Stepwise substitutions in a minibinder against a SnoaL-like domain protein

The target is a SnoaL-like domain protein from Variibacter gotjawalensis.

Target sequence: MPSRTRVEEFIAVVLSGRHDEAIERFYAEDASMQENLNPPRVGRDLLATQERATMAKYARIDTELRGPIFIEGDIVVINWLFRFTDAEGTSFTIDEIAYQQWQGDLIHRERFYYDPGQVKKK

Starting minibinder sequence: MTEEELLAAIDEAVPELEAALEEADRRGEAPGLAAENLTAEELAYEQYQYLFRNRPEVFAELWFTFTWEEFVEYLRSR

Modelled complex:
Amino acid sequence: MPSRTRVEEFIAVVLSGRHDEAIERFYAEDASMQENLNPPRVGRDLLATQERATMAKYARIDTELRGPIFIEGDIVVINWLFRFTDAEGTSFTIDEIAYQQWQGDLIHRERFYYDPGQVKKK
Amino acid sequence: MTEEELLAAIDEAVPELEAALEEADRRGEAPGLAAENLTAEELAYEQYQYLFRNRPEVFAELWFTFTWEEFVEYLRSR
């Protein structure tokens, strides 16, 4: 199970905007991420590569932690708020819950829950 | 990337995946995965995974453009 210190270290990296580094440092090699009901995506290196592609798509991504962190054994639950801003200054926000299963000091499985309507551009 | 560019990129990847599925089926590595044997949702699953593995920039755009249901329907209707 992860220590609270380890989880807080992960969160600090995400809050700094280094989302790809968070994946490389805190996820198992065979880790998976699942968005809502979408098929899971598997593989840390592929996940980091895709994250870098997302980061390159936007002029900025502002990240906030919403509320407390919940840690129970190997389970960590985090409410993130992300604001994506494009080169023209248009933005949208994703308010989501990340449900994580850790194995020791690494995240092995993660599922994100959010209303997909938040992603639609105006 | 525009939605038109996204759809073109997805369309370009479809025959690449279909060839890969046919080859895997022929070798017995993934029996029954040739495109002709898959439901629309199964083919969309394979196409989603193909884009994730091989086209990260297209996948990033897909991610912000389509829900899963919309992606399945696009592939079914083309």

All structures and binding effects described here are computed predictions, and none comes from an experiment.

Step 1. The starting design serves as the first template and receives p.Trp68Gly. Trp68, in the binder's fourth helix, rests on Asn38 and Pro39 in a target loop. Predicted binding is far weaker, so the template stays. The model cannot place the variant reliably, probably because glycine has no side chain to replace the broad indole ring that covers this loop.

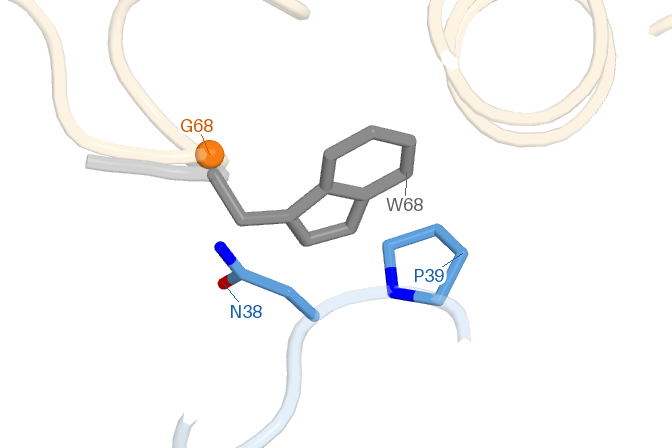
The p.Trp68Gly variant is overlaid on the template's pose, with the old side chain gray, the new residue orange, and target Asn38 and Pro39 blue. Each close-up shows one of several predicted models, with close polar atoms joined by dashes; some don't hold up in repeat predictions, and the text doesn't count them.

Step 2. The pair p.Phe59Met/p.Phe64His alters the binder's third helix. Phe59 lies against target Arg41 and Gln50, while Phe64 sits among target Thr54, Lys57, Tyr58, Phe84, Phe92 and Val119. Predicted affinity is higher, and this variant becomes the template. Met59 keeps the contact with target Gln50. His64 touches target Tyr58, Phe92 and Lys121, and hydrogen-bonds to Tyr58 and the backbone of Val119. A polar ring may suit this partly polar site, although either substitution could account for the gain.

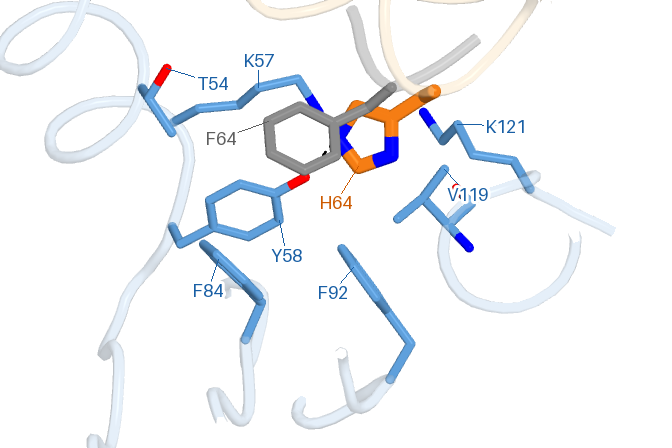
The p.Phe64His site is shown among target Lys57, Tyr58, Phe92, Val119 and Lys121.

Step 3. In p.Glu57Gln/p.Glu61Asp, one binder glutamate loses its charge and another is shortened. Glu57 only grazes target Ala53, whereas Glu61 forms salt bridges with target Lys57 and Lys121. The variant is less likely to bind, by the model, and is set aside. Gln57 remains marginal, and Asp61 pairs with target Lys57 but no longer with Lys121. Aspartate's shorter reach is a plausible cause, though it is not tested alone.

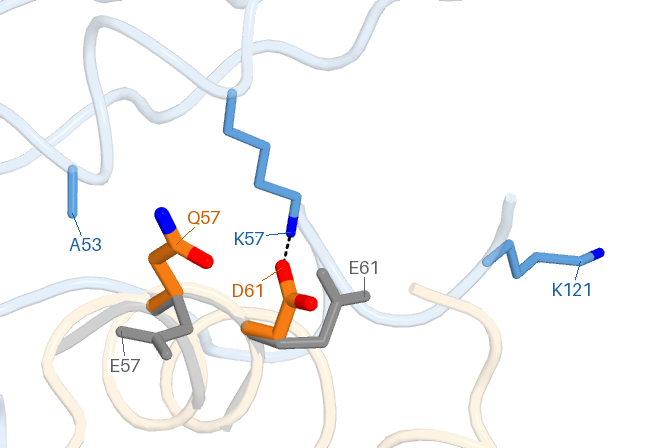
The p.Glu57Gln/p.Glu61Asp sites appear with target Ala53, Lys57 and Lys121.

Step 4. Next comes p.Phe52Val/p.Met59Tyr/p.Glu61Tyr. Phe52, in the binder's second helix, nestles against target Arg41, Leu46, Leu47 and Gln50. Met59 also meets target Gln50, and Glu61 pairs with target Lys57 and Lys121. Predicted affinity is much lower, and the template is kept. No dependable arrangement of the complex emerges. A gap left by valine, crowding by tyrosine and the loss of an acidic group could all contribute.

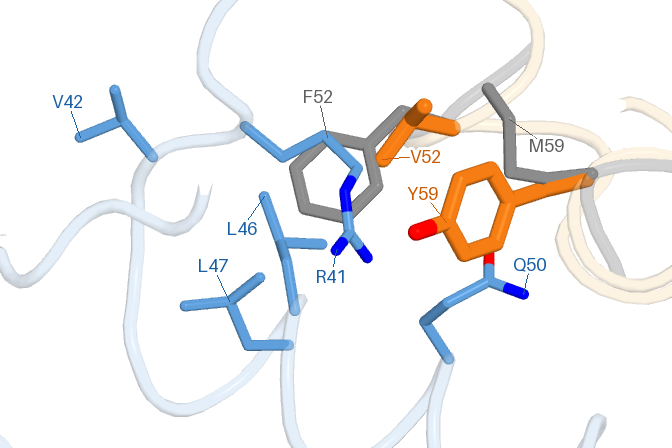
The p.Phe52Val/p.Met59Tyr sites are overlaid on the template's pose near target Arg41, Leu46, Leu47 and Gln50.

Step 5. The substitutions p.Met59His/p.Trp68Gly replace the methionine beside target Gln50 and the tryptophan over target Asn38 and Pro39. The model finds binding far less likely, so neither is retained. The binder's position is uncertain. Glycine at position 68 does comparable damage by itself in step 1, so this result says little about histidine at 59.

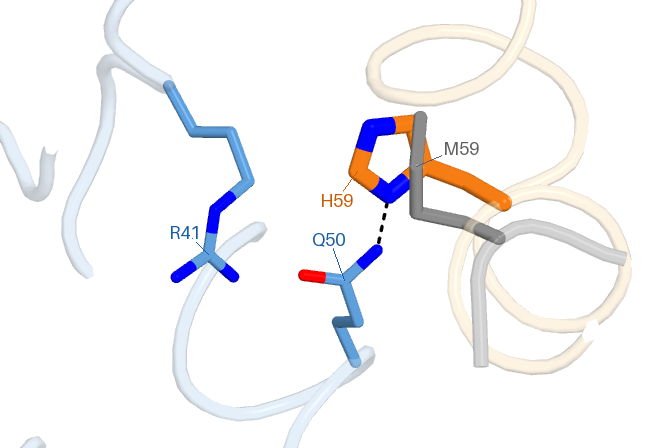
The p.Met59His site is shown beside target Arg41 and Gln50.

Step 6. This step applies p.Phe52Met/p.Glu57Gln/p.Ala60Gly. Binder Phe52 contacts target Arg41, Leu46, Leu47 and Gln50; Glu57 skims target Ala53; and Ala60 lightly brushes target Gln50, Ala53, Thr54 and Lys57. The result is much weaker predicted binding, and the template stands. No new contacts can be trusted. Methionine is hydrophobic but lacks a rigid, flat face, and glycine tends to loosen helices, so both packing and shape may suffer.

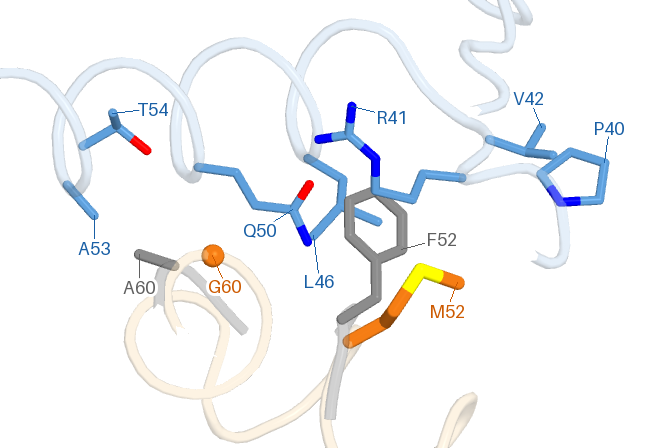
The p.Phe52Met/p.Ala60Gly sites appear with target Arg41, Leu46, Gln50, Ala53 and Thr54.

Step 7. With p.Gln49Pro/p.Glu70Phe, the changes fall on polar contacts. Binder Gln49 hydrogen-bonds to the backbone of target Pro40, and Glu70 forms a salt bridge with target Lys120. Predicted affinity falls sharply, and the pair is dropped. The model settles on no reliable binding mode. Neither new side chain can make the old interaction, and proline, which lacks a backbone amide hydrogen, may also distort the second helix.

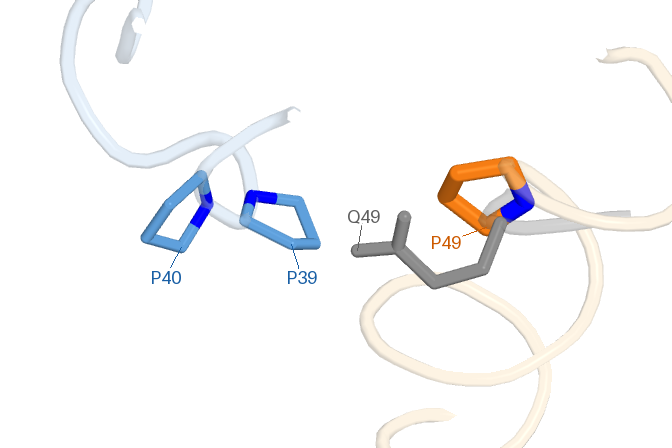
The p.Gln49Pro site is overlaid on the template's pose beside target Pro39 and Pro40.

Step 8. The single substitution p.Trp63Glu exchanges a bulky aromatic residue for an acid in the third helix. In the template, Trp63 makes only glancing contact with target Thr54, Tyr114 and Val119. Predicted binding is stronger, giving a new template. Glu63 lies against target Arg41, forms a salt bridge with it and hydrogen-bonds to target Gln50. Elsewhere, binder Phe52 picks up target Val42, and binder His64 picks up target Phe84. These gains apparently outweigh the like charge of nearby target Glu35. A large side chain that is poorly engaged can be worth less than a smaller one with polar partners.

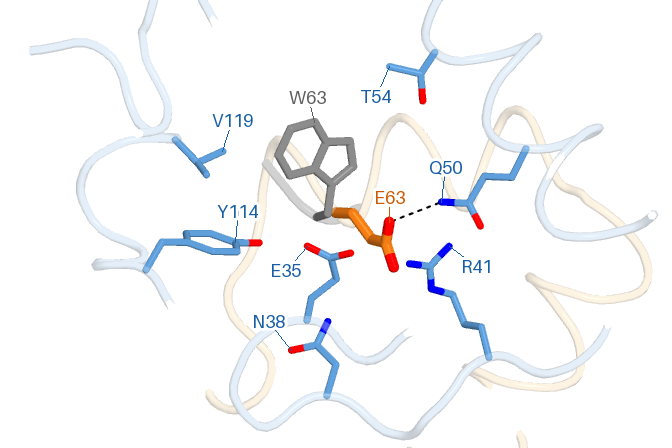
The p.Trp63Glu site is shown with target Glu35, Arg41, Gln50, Thr54 and Tyr114.

Step 9. The template now receives p.Tyr48Asn/p.Glu57Leu/p.Glu63Leu. Binder Tyr48 hydrogen-bonds to target Asn38 and lies along Asn38, Pro39 and Arg41. Glu57 hardly reaches target Ala53, while Glu63 engages target Arg41 and Gln50 near Glu35. This variant is far less likely to bind, by the model, and is discarded. Its placement is unresolved. Leucine cannot supply a salt bridge and asparagine offers much less surface than tyrosine, so the hold around target Arg41 probably weakens.

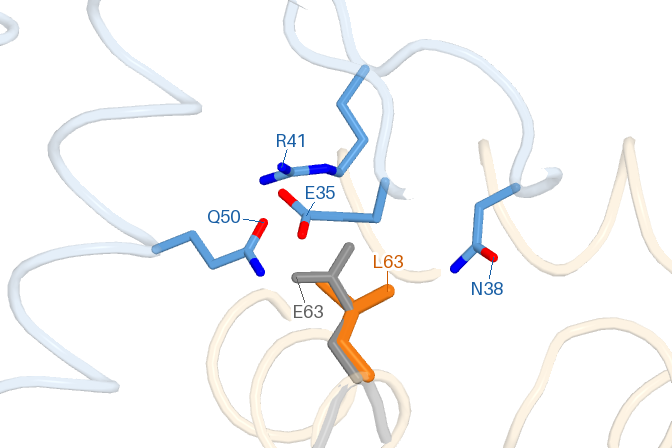
The p.Glu63Leu site is overlaid on the template's pose with target Glu35, Asn38, Arg41 and Gln50.

Step 10. In p.Tyr45Ala/p.Trp68Phe, two aromatic binder residues become smaller. Tyr45 leans on target Pro39, and Trp68 covers target Leu37, Asn38 and Pro39. Predicted affinity is far lower, leaving the template in place. Ala45 scarcely reaches target Pro39, while Phe68 keeps Asn38 and Pro39 but loses Leu37. Proline packs well against aromatic faces, and this loop seems to need generous coverage, though the cost cannot be divided between the substitutions.

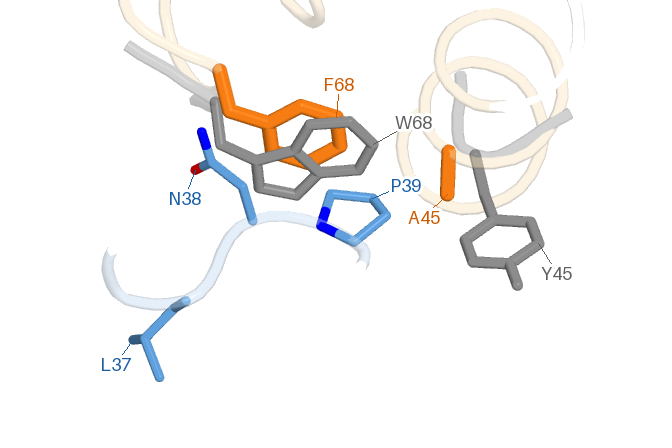
The p.Tyr45Ala/p.Trp68Phe sites appear with target Leu37, Asn38 and Pro39.

Step 11. The pair p.Tyr48Trp/p.His64Tyr enlarges two binder rings. Tyr48 contacts target Asn38, Pro39 and Arg41, with a hydrogen bond to Asn38. His64 contacts target Tyr58, Phe84 and Phe92, with a hydrogen bond to Tyr58. Binding is predicted to be weaker, and neither change is kept. Both hydrogen bonds disappear, and Trp48 loses target Arg41, although Tyr64 adds target Ile94. Binder Ala60 also loses its packing with target Ala53, as does Trp68 with target Leu37 and Asn38. The added bulk may shift the binder out of its close fit.

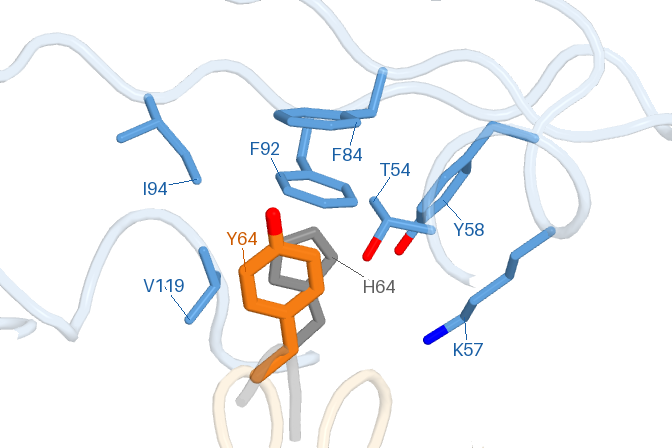
The p.His64Tyr site is shown among target Tyr58, Phe84, Phe92 and Ile94.

Step 12. Here the substitutions are p.Arg55Lys/p.Ala60Val/p.His64Glu. Arg55, in a binder loop, has no lasting target contact. Ala60 rests on target Ala53 and Thr54, and His64 meets target Tyr58, Phe84 and Phe92, hydrogen-bonding to Tyr58. Predicted affinity rises, and all three enter the template. Glu64 gives up the aromatic packing but keeps the hydrogen bond, forms a salt bridge with target Lys57 and touches target Val119. Val60 keeps alanine's partners, Lys55 stays unengaged, and binder Pro56 loses target Gln50. The new charge pair is a likely contributor, but no variant isolates it.

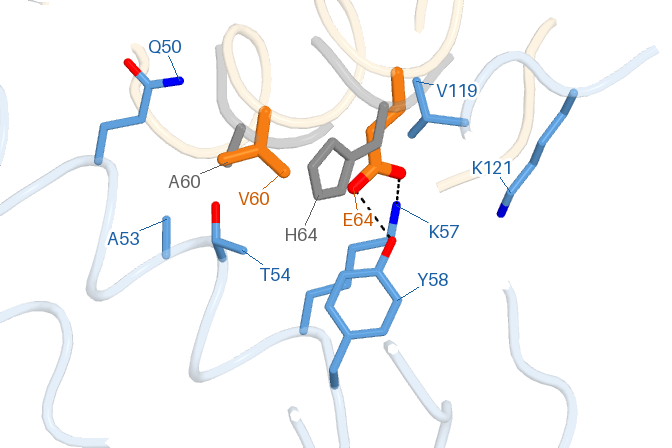
The p.Ala60Val/p.His64Glu sites appear with target Ala53, Thr54, Lys57, Tyr58 and Val119.

Step 13. The set p.Glu61Ile/p.Glu64Lys/p.Glu70Gly replaces three binder acids. Glu61 and Glu64 pair with target Lys57, Glu64 also contacts target Tyr58 and Val119, and Glu70 pairs with target Lys120. By the model, binding becomes much less likely, so the template is unchanged. No convincing complex is obtained. Removing the partners of the target's lysines, while putting a positive charge near Lys57, plausibly turns attraction into repulsion.

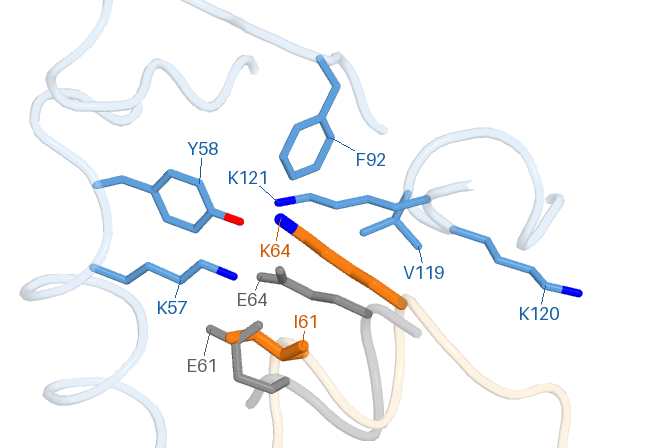
The p.Glu61Ile/p.Glu64Lys sites are overlaid on the template's pose with target Lys57, Tyr58, Val119 and Lys121.

Step 14. This step introduces p.Phe52Glu/p.Glu63Gln/p.Trp68Met. Binder Phe52 sits against target Arg41, Val42, Leu46 and Leu47; Glu63 bonds with target Arg41 and Gln50; and Trp68 spans target Leu37 to Pro39. Predicted binding weakens greatly, and the variant is not carried forward. Its docking is too uncertain to interpret. Likely costs include a charge on a largely hydrophobic patch, a lost salt bridge and reduced coverage of the loop.

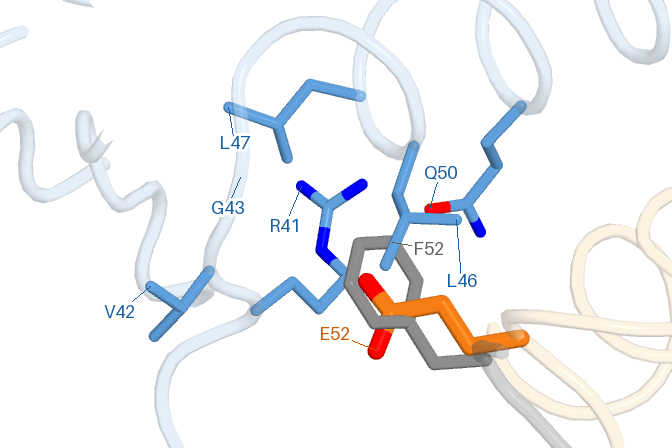
The p.Phe52Glu site is shown with target Arg41, Val42, Leu46 and Leu47.

Step 15. The substitution p.Leu43Thr changes a residue in the binder's second helix that has no consistent contact with the target. Predicted affinity is essentially unchanged, and the template keeps leucine. Thr43 finds no regular partner either, which probably explains why a smaller, more polar side chain is tolerated.

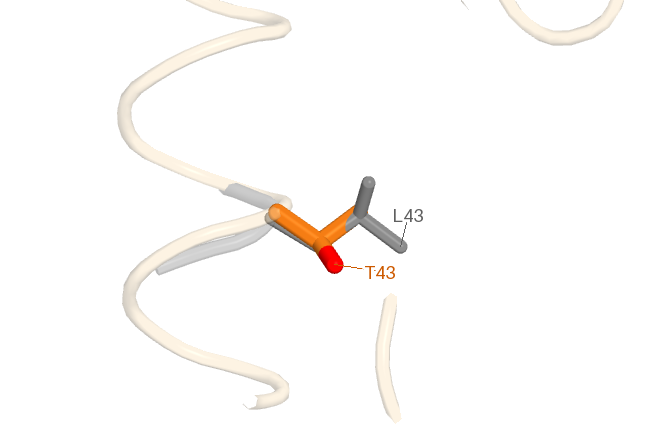
The p.Leu43Thr site is shown, with no target residue near enough to draw.

Step 16. In p.Phe52Met/p.Glu61Lys/p.Glu64Arg, a ring becomes a flexible chain and two charges are reversed. Binder Phe52 contacts target Arg41, Val42, Leu46 and Leu47. Both glutamates pair with target Lys57, and Glu64 also meets target Tyr58 and Val119. Much lower predicted affinity follows, and the template is retained. The model cannot seat this binder with any certainty. Repulsion from target Lys57 would agree with step 13, but methionine at 52 also features in step 6 and may share the blame.

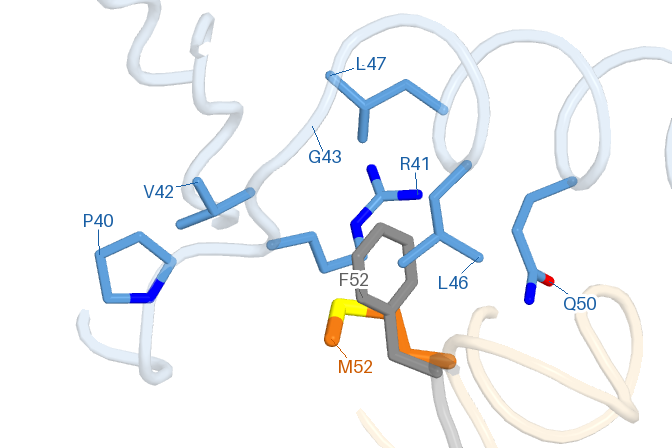
The p.Phe52Met site appears with target Arg41, Val42, Leu46 and Leu47.

Step 17. The pair p.Ala34Arg/p.Ala40Pro changes a binder loop and the second helix, respectively. Neither alanine has a persistent target contact. The variant is about as likely to bind as the template, by the model, and is not adopted. Neither new residue engages the target steadily. The salt bridge between binder Glu70 and target Lys120 disappears, for reasons the contacts do not reveal, suggesting that it is dispensable here.

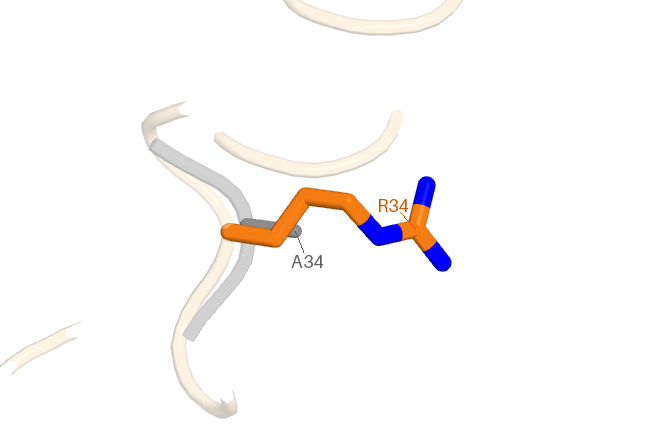
The p.Ala34Arg site is shown, with no target residue within drawing range.

The best design overall is the template from step 12, whose predicted binding is far stronger than that of the start and whose interface is modelled with confidence. Relative to the starting sequence, it carries p.Arg55Lys/p.Phe59Met/p.Ala60Val/p.Trp63Glu/p.Phe64Glu.

Final sequence: MTEEELLAAIDEAVPELEAALEEADRRGEAPGLAAENLTAEELAYEQYQYLFRNKPEVMVELEETFTWEEFVEYLRSR

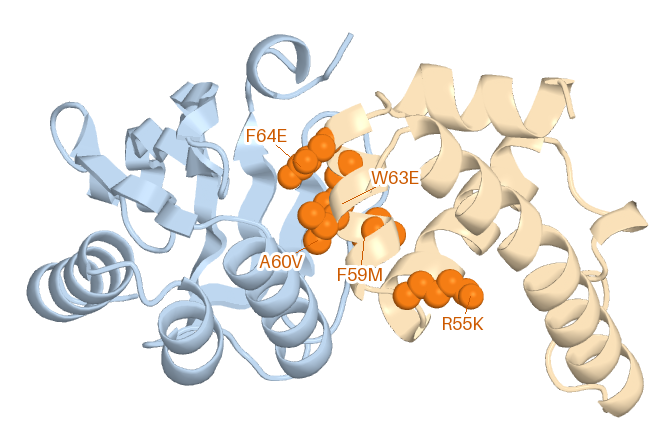
The whole final complex shows the target in pale blue, the binder in pale orange and the side chains that differ from the start as orange spheres.

Against this target, the predictions favor aromatic packing combined with well-placed acids. Binder Tyr45, Tyr48 and Trp68 cover the target loop around Pro39, Gln49 hydrogen-bonds to its backbone, and Phe52 occupies the neighboring patch around target Leu46 and Leu47. The evidence is most direct for Trp68, since the others are changed only in combination.

On the binder's third helix, the predictions favor glutamate at 63, facing target Arg41 and Gln50, and at 61 and 64, facing target Lys57. Only the gain at 63 is isolated. At 64, both adopted residues hydrogen-bond to target Tyr58, which may matter more than aromatic bulk. Moderate nonpolar side chains, Met59 and Val60, fit along the target helix from Gln50 to Thr54. The salt bridge from binder Glu70 appears secondary, and binder positions 34, 40 and 43 tolerate the changes tried without benefit.

The predictions disfavor variants that shrink the aromatic residues at binder positions 45, 48, 52 and 68, enlarge the rings at 48 and 64 together, or shorten, remove or reverse the acids facing target Lys57. Proline at binder position 49 and glycine at 60 also warrant caution, as both may disturb helices that present the contact residues.